# Side-chain swaps in a nanobody against a Halobacterium PadR family regulator

A phenylalanine on a β-strand, with arginines nearby, marked the site addressed by a nanobody (VHH) on the target, a PadR family transcription regulator from Halobacterium. All structures and binding outcomes described here were computed, and none was measured in an assay.

Target sequence: MSGETQSYPELPVSPRAVLPAFQMLSAPQRDTFVAVLQLVDDGTPPSGMRVVSRVERLGQPSSQQTIYRALSELQEYGYLRQFDGEGRAQQYVPTRNGVAAFWSAREMEARAVLS

Starting nanobody: EVQLVESGGGVVQPGGSLRLSCAASGSDFSDYDFAWYRQAPGKQRELVALITSVGLTISADSVKGRFTISRVNAKDTVYLQMNSLRPEDTALYYCYMGSDDIFSEEKYWGQGTLVTVSS

This is the structural model for those sequences.
Amino acid sequence: MSGETQSYPELPVSPRAVLPAFQMLSAPQRDTFVAVLQLVDDGTPPSGMRVVSRVERLGQPSSQQTIYRALSELQEYGYLRQFDGEGRAQQYVPTRNGVAAFWSAREMEARAVLS
Amino acid sequence: EVQLVESGGGVVQPGGSLRLSCAASGSDFSDYDFAWYRQAPGKQRELVALITSVGLTISADSVKGRFTISRVNAKDTVYLQMNSLRPEDTALYYCYMGSDDIFSEEKYWGQGTLVTVSS
Repeated sequence: MSGETQSYPELPVSPRAVLPAFQMLSAPQRDTFVAVLQLVDDGTPPSGMRVVSRVERLGQPSSQQTIYRALSELQEYGYLRQFDGEGRAQQYVPTRNGVAAFWSAREMEARAVLS
Repeated sequence: EVQLVESGGGVVQPGGSLRLSCAASGSDFSDYDFAWYRQAPGKQRELVALITSVGLTISADSVKGRFTISRVNAKDTVYLQMNSLRPEDTALYYCYMGSDDIFSEEKYWGQGTLVTVSS
């Protein structure tokens, strides 16, 4: 079987699903993800209403409806995951891939400025 | 094949401390989020604390400042340090392991370890 090698490599070993780049997200989506990160950094469970309040403190006016839509879209894209809290408001955590995409975007910005 | 084994529960006086452990086997530990949940008699199960695969943590308001979740990936173990325990912390405490991949439905629960806070 000489065609193996393809081989070999085989199906590519994808380390994770590919998300849209953070810079391709809409402004409400980016602000919403940052709000979740800030709440998690504070150790605070990111409920939807806490995310709404935190986005308001970031200075961008977004309706509650817009922010909940952004939360849903970020989940569909693989940036956020809901965690089980039966009987509670939905709560969100960033995924490993979402954190990586965010930091990759920040690293690219820093490199562009410092180069 | 995936197993979660909790330990460290027991009886303690108010103001005391306990450390719970959850040993995971049968999976690649570092790829998962972990949490502690608790269920008191007659109540709904509730989240106590969660730690993501990248080490970010959250805690329920009722335990923030008193309980700390941590993980040691080299030991495949998650911990819950519980300080300043109160009678209302009495519950069966469960370890939870879930994938942070939204396309995965992997969720695993331990059998629980009982914590009783009474004088």

Residues are numbered sequentially along each chain, not by an antibody scheme. In the starting model, binder Leu50 lay against that phenylalanine, Phe83, while binder Asp31 and Asp100 formed salt bridges with target Arg96, Asp33 with target Arg81, and Asp61 with target Arg50. Each variant was made from, and compared with, the best design so far, called the template. All swaps were in the binder.

## Leu56Val/Lys107Glu

Leu56Val/Lys107Glu was predicted to impair binding severely. In the template, CDR2 Leu56 rested on target Val40, and CDR3 Lys107 only grazed target Asp84. The variant could not be placed reliably, so any explanation is tentative: valine may have had too little reach, and glutamate may have been repelled by Asp84.

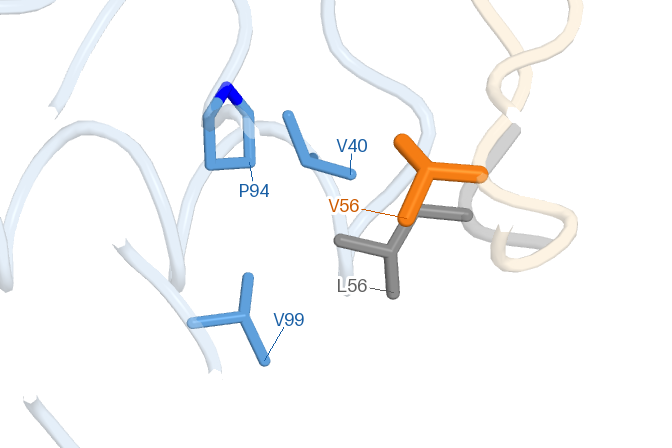
Leu56Val near target Val40, Pro94 and Val99, with the old side chain gray, the new one orange and target residues blue. Only one of the repeated predictions is pictured each time, with dashes for its possible hydrogen bonds; the text goes by what most predictions agree on, which may be fewer bonds.

## Asp31Pro/Ser53Leu/Ser99Asn

Computed binding went down sharply with Asp31Pro/Ser53Leu/Ser99Asn. CDR1 Asp31 had formed a salt bridge with target Arg96, which CDR2 Ser53 brushed, and the backbone of CDR3 Ser99 had hydrogen-bonded to target Arg81. No dependable complex emerged. Proline cannot supply the lost charge, a plausible but unisolated cause.

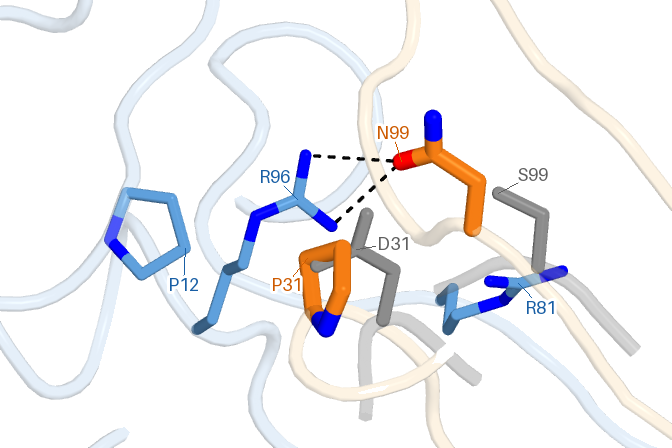
Asp31Pro and Ser99Asn with target Pro12, Arg81 and Arg96.

## Asp33Asn/Ser53Arg/Phe103Leu

The Asp33Asn/Ser53Arg/Phe103Leu variant was expected to be a much weaker binder. Its position on the target was uncertain. The swaps neutralized the CDR1 partner of target Arg81, introduced a positive charge where serine had neighbored target Arg96, and removed the CDR3 ring that had touched target Ala17. Both charge changes probably suited this arginine-bearing surface poorly.

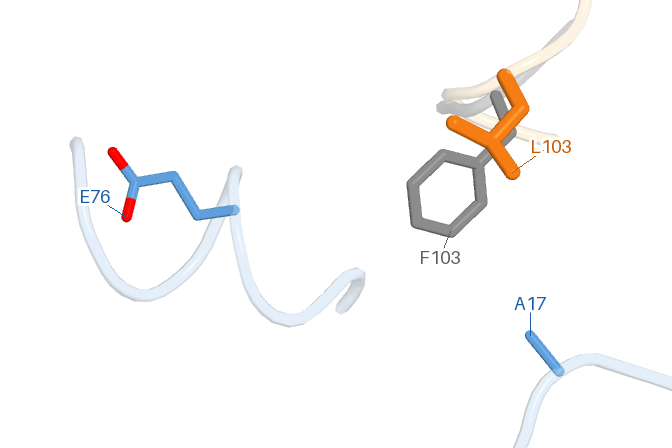
Phe103Leu with target Ala17 and Glu76, the variant overlaid on the earlier design's pose.

## Leu50Met/Val54Gln

Leu50Met/Val54Gln, both in CDR2, was computed to be highly unfavorable. Leu50 had sat against target Phe83 and Val93, and Val54 against target Arg96. Without a credible model of the new complex, it can only be suggested that flexible methionine and polar glutamine fitted less well than branched hydrocarbon side chains.

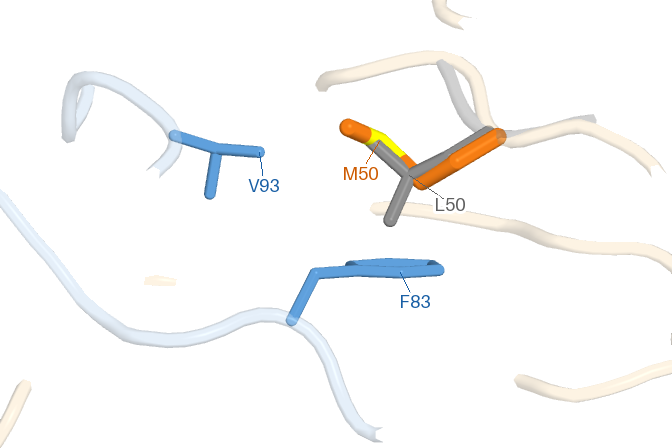
Leu50Met with target Phe83 and Val93.

## Thr57Ala/Ile58Asp/Asp100Pro

With Thr57Ala/Ile58Asp/Asp100Pro, the nanobody was predicted to bind far more weakly. CDR2 Thr57 had made little contact, but Ile58 had covered target Val40 and the Gly43–Pro46 loop. CDR3 Asp100 had engaged target Arg96 through a salt bridge and a hydrogen bond to its backbone. No reliable pose was found; charging a largely nonpolar contact or removing the salt bridge could each have contributed.

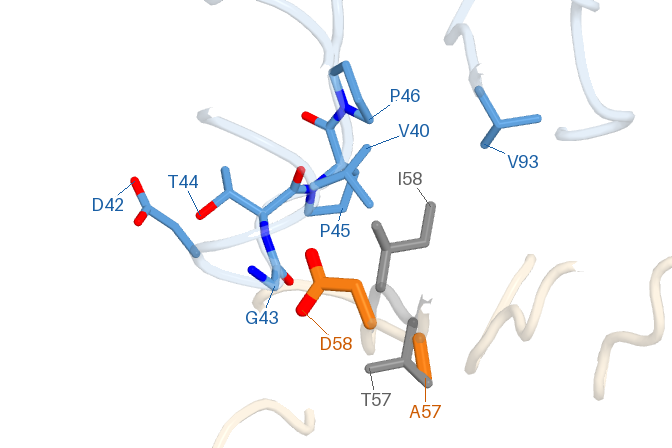
Ile58Asp and Thr57Ala with target Val40, Asp42 through Pro46 and Val93, the variant overlaid on the earlier design's pose.

## Leu50Thr/Ile58Tyr

Leu50Thr/Ile58Tyr brought a large fall in computed binding. The complex was again unresolved. Threonine would offer target Phe83 and Val93 less nonpolar surface than leucine had, while tyrosine may have been too bulky for isoleucine's place against the target's Gly43–Pro46 loop.

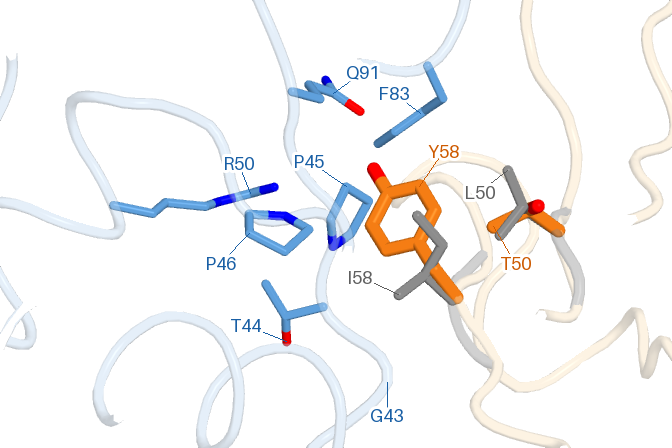
Ile58Tyr and Leu50Thr with target Gly43 through Pro46, Arg50, Phe83 and Gln91, the variant overlaid on the earlier design's pose.

## Tyr96Phe/Gly98Gln

Tyr96Phe/Gly98Gln was predicted to improve binding and became the template. Both CDR3 positions had previously only skimmed the target strand around Arg81. Binder Phe96 and Gln98 now met target Phe83, and Gln98 also hydrogen-bonded to the backbone of target Gln82. The backbone of binder Ser104 gained a hydrogen bond to target Arg81. Better coverage of the aromatic ring, with polar anchoring beside it, probably explained the gain.

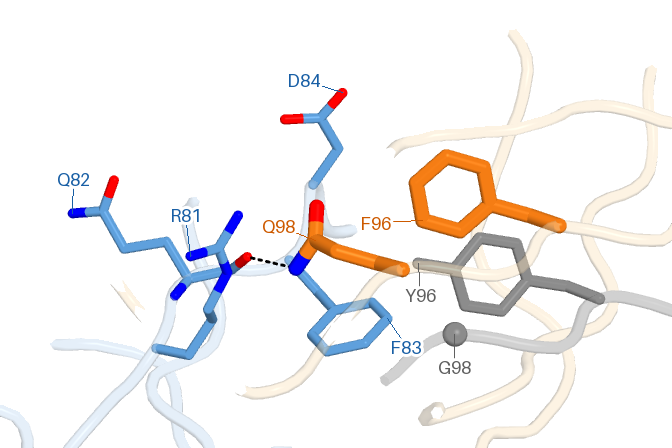
Gly98Gln and Tyr96Phe with target Arg81, Gln82, Phe83 and Asp84.

## Val54Ala/Leu56Asp

Val54Ala/Leu56Asp was predicted to impair binding greatly. Binder Ala54 lost steady contact with target Arg96, and Asp56 still touched target Val40, but now set a charge against a hydrocarbon. Binder Leu50 left target Val93, and Tyr37 moved its hydrogen bond from the backbone of target Asp84 to Gly85. These changes suggested that the nanobody had shifted as CDR2 lost nonpolar contact.

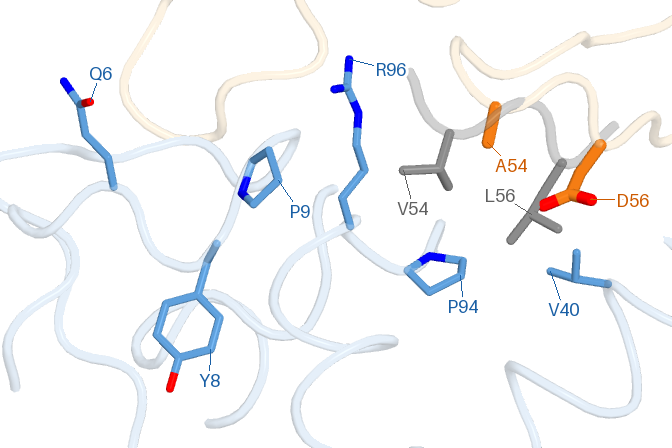
Leu56Asp and Val54Ala with target residues including Val40, Pro94 and Arg96.

## Leu50Phe/Asp101Tyr

Computed binding dropped steeply for Leu50Phe/Asp101Tyr. Binder Phe50 retained the contacts with target Phe83 and Val93, while CDR3 Tyr101 kept a backbone hydrogen bond to target Arg81 and added contact with target Leu11. The contacts did not explain the result, although crowding or the loss of a negative charge was possible.

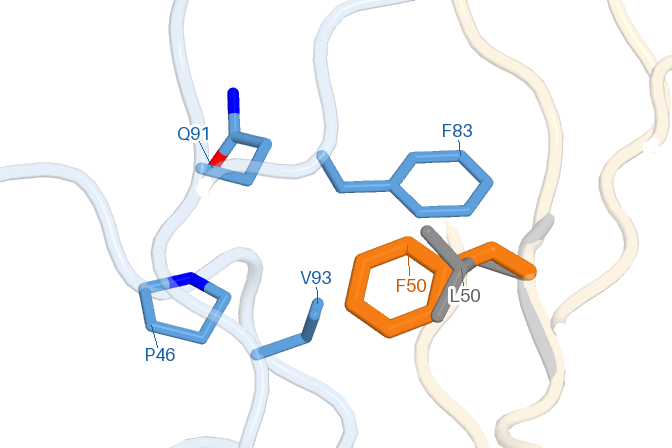
Leu50Phe with target Pro46, Phe83, Gln91 and Val93, the old binder overlaid on the new pose.

## Ile58Asn/Gln98Ala

The Ile58Asn/Gln98Ala nanobody was expected to be a far weaker binder. It yielded no trustworthy pose. Alanine could not reproduce glutamine's side-chain hydrogen bond to target Gln82 and would offer Phe83 little surface, while asparagine lacked isoleucine's nonpolar branch for target Val40 and the adjoining loop. Two separate patches were probably weakened together.

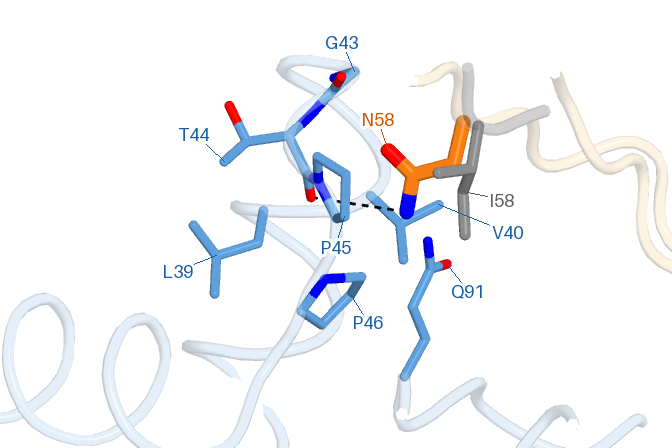
Ile58Asn with target Leu39, Val40, Gly43 through Pro46 and Gln91.

## Val54Leu/Thr57Ser/Ile58Thr

Val54Leu/Thr57Ser/Ile58Thr was predicted to bind more tightly and was carried forward as the template. Binder Leu54 kept target Arg96 and also reached Val99, while Ser57 remained peripheral. Thr58, β-branched like isoleucine, retained target Val40 and Gly43–Pro45 but not Pro46. Binder Asp31 gained contact with target Arg96, and Leu47 with target Gln91, although hydrogen bonds to the backbone of target Asp42 and Gly43 were lost. The added packing may have outweighed those losses, but no single swap could be credited.

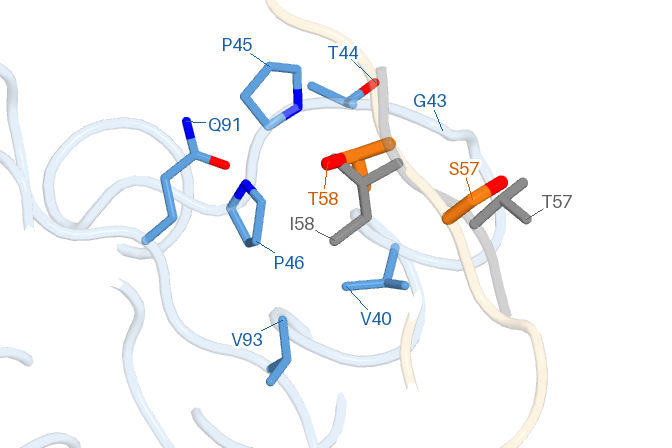
Ile58Thr and Thr57Ser with target Val40, Gly43 through Pro46, Gln91 and Val93.

## Ser53Val/Ile102Thr

Computed binding went up with Ser53Val/Ile102Thr, which replaced the template. Binder Val53 lay against target Arg96, as serine had. CDR3 Ile102 had rested on target Gly78, whereas Thr102 contacted target Gln75, hydrogen-bonded to the backbone of Leu80 and used its own backbone to bond to Arg81. Binder Phe103 settled on target Glu76 and Gly78, and Gln98 on target Arg81. A hydroxyl plausibly suited the exposed strand backbone, though valine may also have helped.

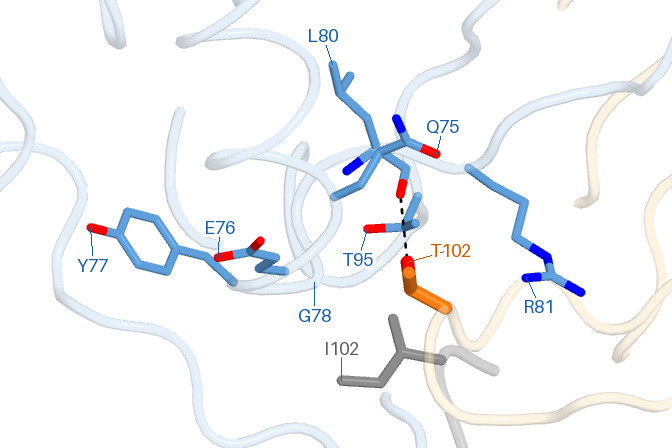
Ile102Thr with target Gln75 through Gly78, Leu80, Arg81 and Thr95.

## Ser30Ala/Asp101Pro

Ser30Ala/Asp101Pro was computed to be strongly unfavorable. CDR1 Ala30 gained a backbone hydrogen bond to target Arg96, but Pro101 exchanged aspartate's hydrogen bond to target Ser14 for contact with target Arg81 and Thr95. Binder Asp100 lost its salt bridge with target Arg96, and Gln98 left target Phe83. Proline's restricted backbone may have reshaped CDR3 at its neighbors' expense.

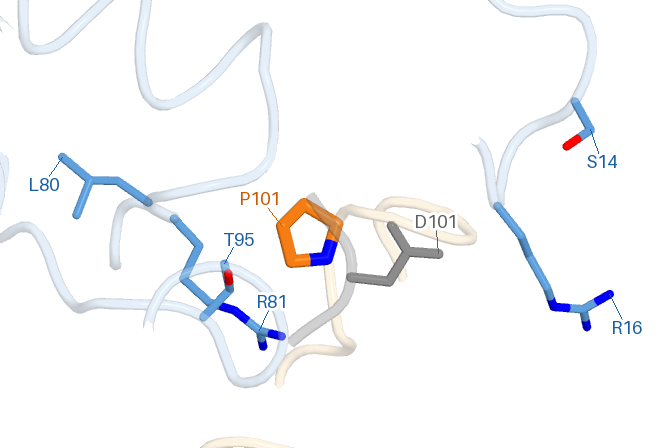
Asp101Pro with target Ser14, Arg16, Leu80, Arg81 and Thr95.

## Leu56Val/Phe96Gln/Ser104Trp

A much weaker binder was expected from Leu56Val/Phe96Gln/Ser104Trp. Binder Val56 still touched target Val40, but Gln96 scarcely reached target Phe83. Trp104 lost serine's backbone hydrogen bond to target Arg81 and found no steady partner. Binder Thr102 also lost its bonds to target Leu80 and Arg81, suggesting that CDR3 had loosened from the strand.

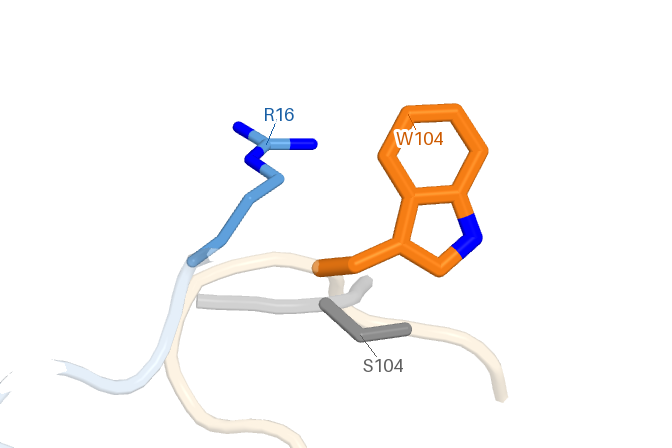
Ser104Trp with target Arg16.

## Asp33Leu/Leu56Pro/Asp100Gln

Asp33Leu/Leu56Pro/Asp100Gln was predicted to bind much more weakly. Binder Leu33 extended aspartate's contact with target Phe83 to Arg81 and Val93, but Pro56 nearly lost target Val40. Gln100 kept the hydrogen bond to the backbone of target Arg96 without the salt bridge. Hydrogen bonds from binder Tyr37 to target Asp84 and from Thr102 to target Arg81 also disappeared. The extra nonpolar contact apparently did not compensate.

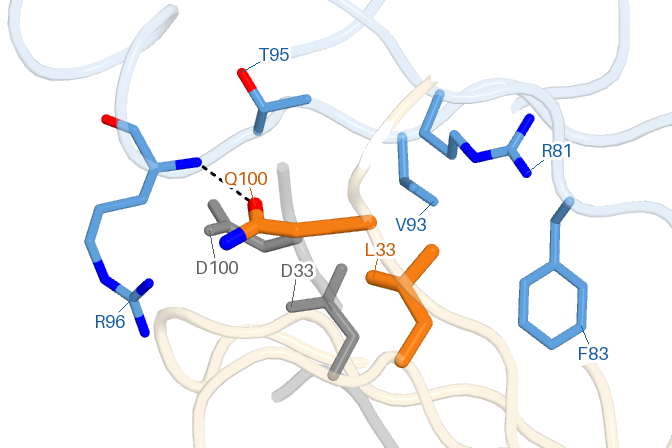
Asp100Gln and Asp33Leu with target Arg81, Phe83, Val93, Thr95 and Arg96.

## Thr58Ser/Phe96Leu/Phe103Gln

Computed binding went down with Thr58Ser/Phe96Leu/Phe103Gln. Lacking threonine's methyl group, binder Ser58 kept target Gly43 and Thr44 but lost Val40 and Pro45. Leu96 still touched target Phe83, although binder Gln98 no longer did. Gln103 gave up the ring's contacts with target Glu76 and Gly78 and merely brushed Arg16. Thinner packing across several patches was the likely cause.

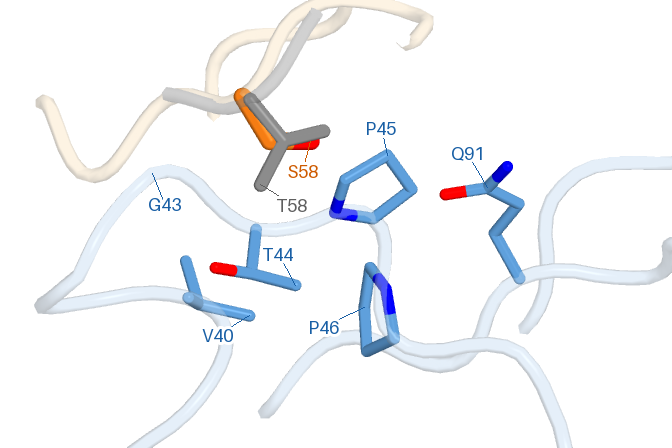
Thr58Ser with target Val40, Gly43 through Pro46 and Gln91.

## Phe34Tyr/Gln98Asn

Phe34Tyr/Gln98Asn was predicted to impair binding. CDR1 position 34 hardly touched target Phe83 with either ring. Binder Asn98 retained Phe83 but lost both the contact with target Arg81 and the hydrogen bond to the Gln82 backbone. Being one methylene shorter, asparagine probably could not span the same partners.

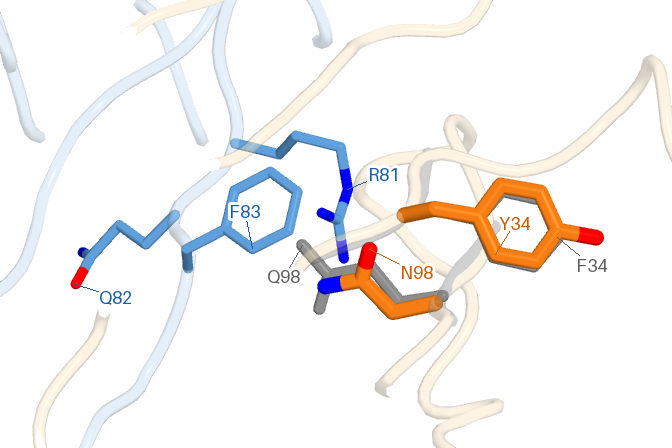
Gln98Asn and Phe34Tyr with target Arg81, Gln82 and Phe83.

## Ser99Asp/Lys107Arg

Ser99Asp/Lys107Arg left computed binding essentially unchanged, and the template was retained. Binder Asp99 kept the hydrogen bond to target Arg81, a backbone interaction that did not require serine. Arg107, like lysine, held a positive charge near that same arginine.

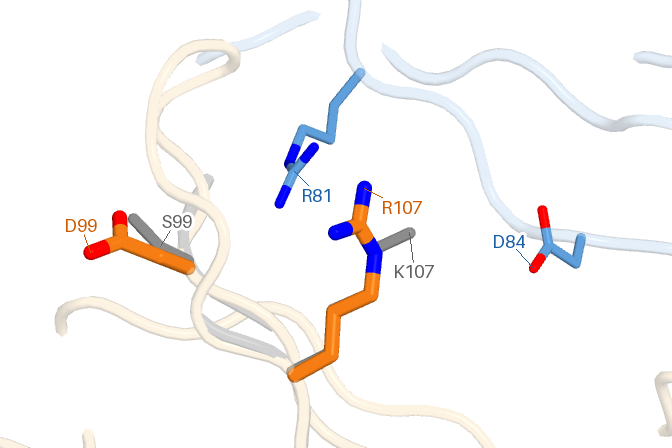
Lys107Arg and Ser99Asp with target Arg81 and Asp84.

## The resulting design and what the target favored

The best design carried Ser53Val/Val54Leu/Thr57Ser/Ile58Thr/Tyr96Phe/Gly98Gln/Ile102Thr. It was predicted to bind far more tightly than the starting nanobody, with a confidently modelled interface.

Final nanobody: EVQLVESGGGVVQPGGSLRLSCAASGSDFSDYDFAWYRQAPGKQRELVALITVLGLSTSADSVKGRFTISRVNAKDTVYLQMNSLRPEDTALYYCFMQSDDTFSEEKYWGQGTLVTVSS

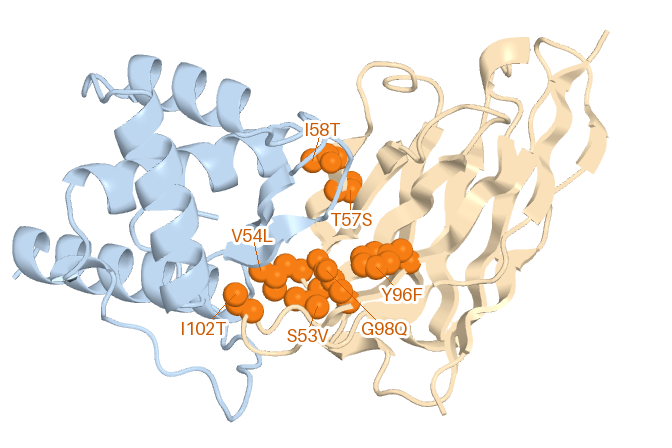
The whole final complex, with the target pale blue, the binder pale orange and side chains that differ from the start as orange spheres.

Because swaps always came in groups, preferences at single positions remain inferences. Around target Phe83, the predictions favored leucine at binder position 50, phenylalanine at 96, and a glutamine at 98 long enough to reach the Gln82 backbone. Along the same strand, they favored threonine at binder position 102 and a CDR3 backbone able to hydrogen-bond to target Arg81, with an aromatic ring at 103 over target Glu76 and Gly78.

At target Arg96, the models favored charge and packing together: aspartates at binder positions 31 and 100, valine at 53, and a leucine at 54 that also reached target Val99. Target Val40 and the following loop were best matched by leucine at binder position 56 and a β-branched residue at 58. Binder Asp101 supplied a hydrogen bond to target Ser14, and framework Asp61 a salt bridge with target Arg50.

The predictions disfavored variants that removed aspartates near the target's arginines, placed proline at contact positions, shortened the side chains at binder positions 56 or 98, put a negative charge against target Val40, or added large rings at binder positions 50, 58, 101 or 104.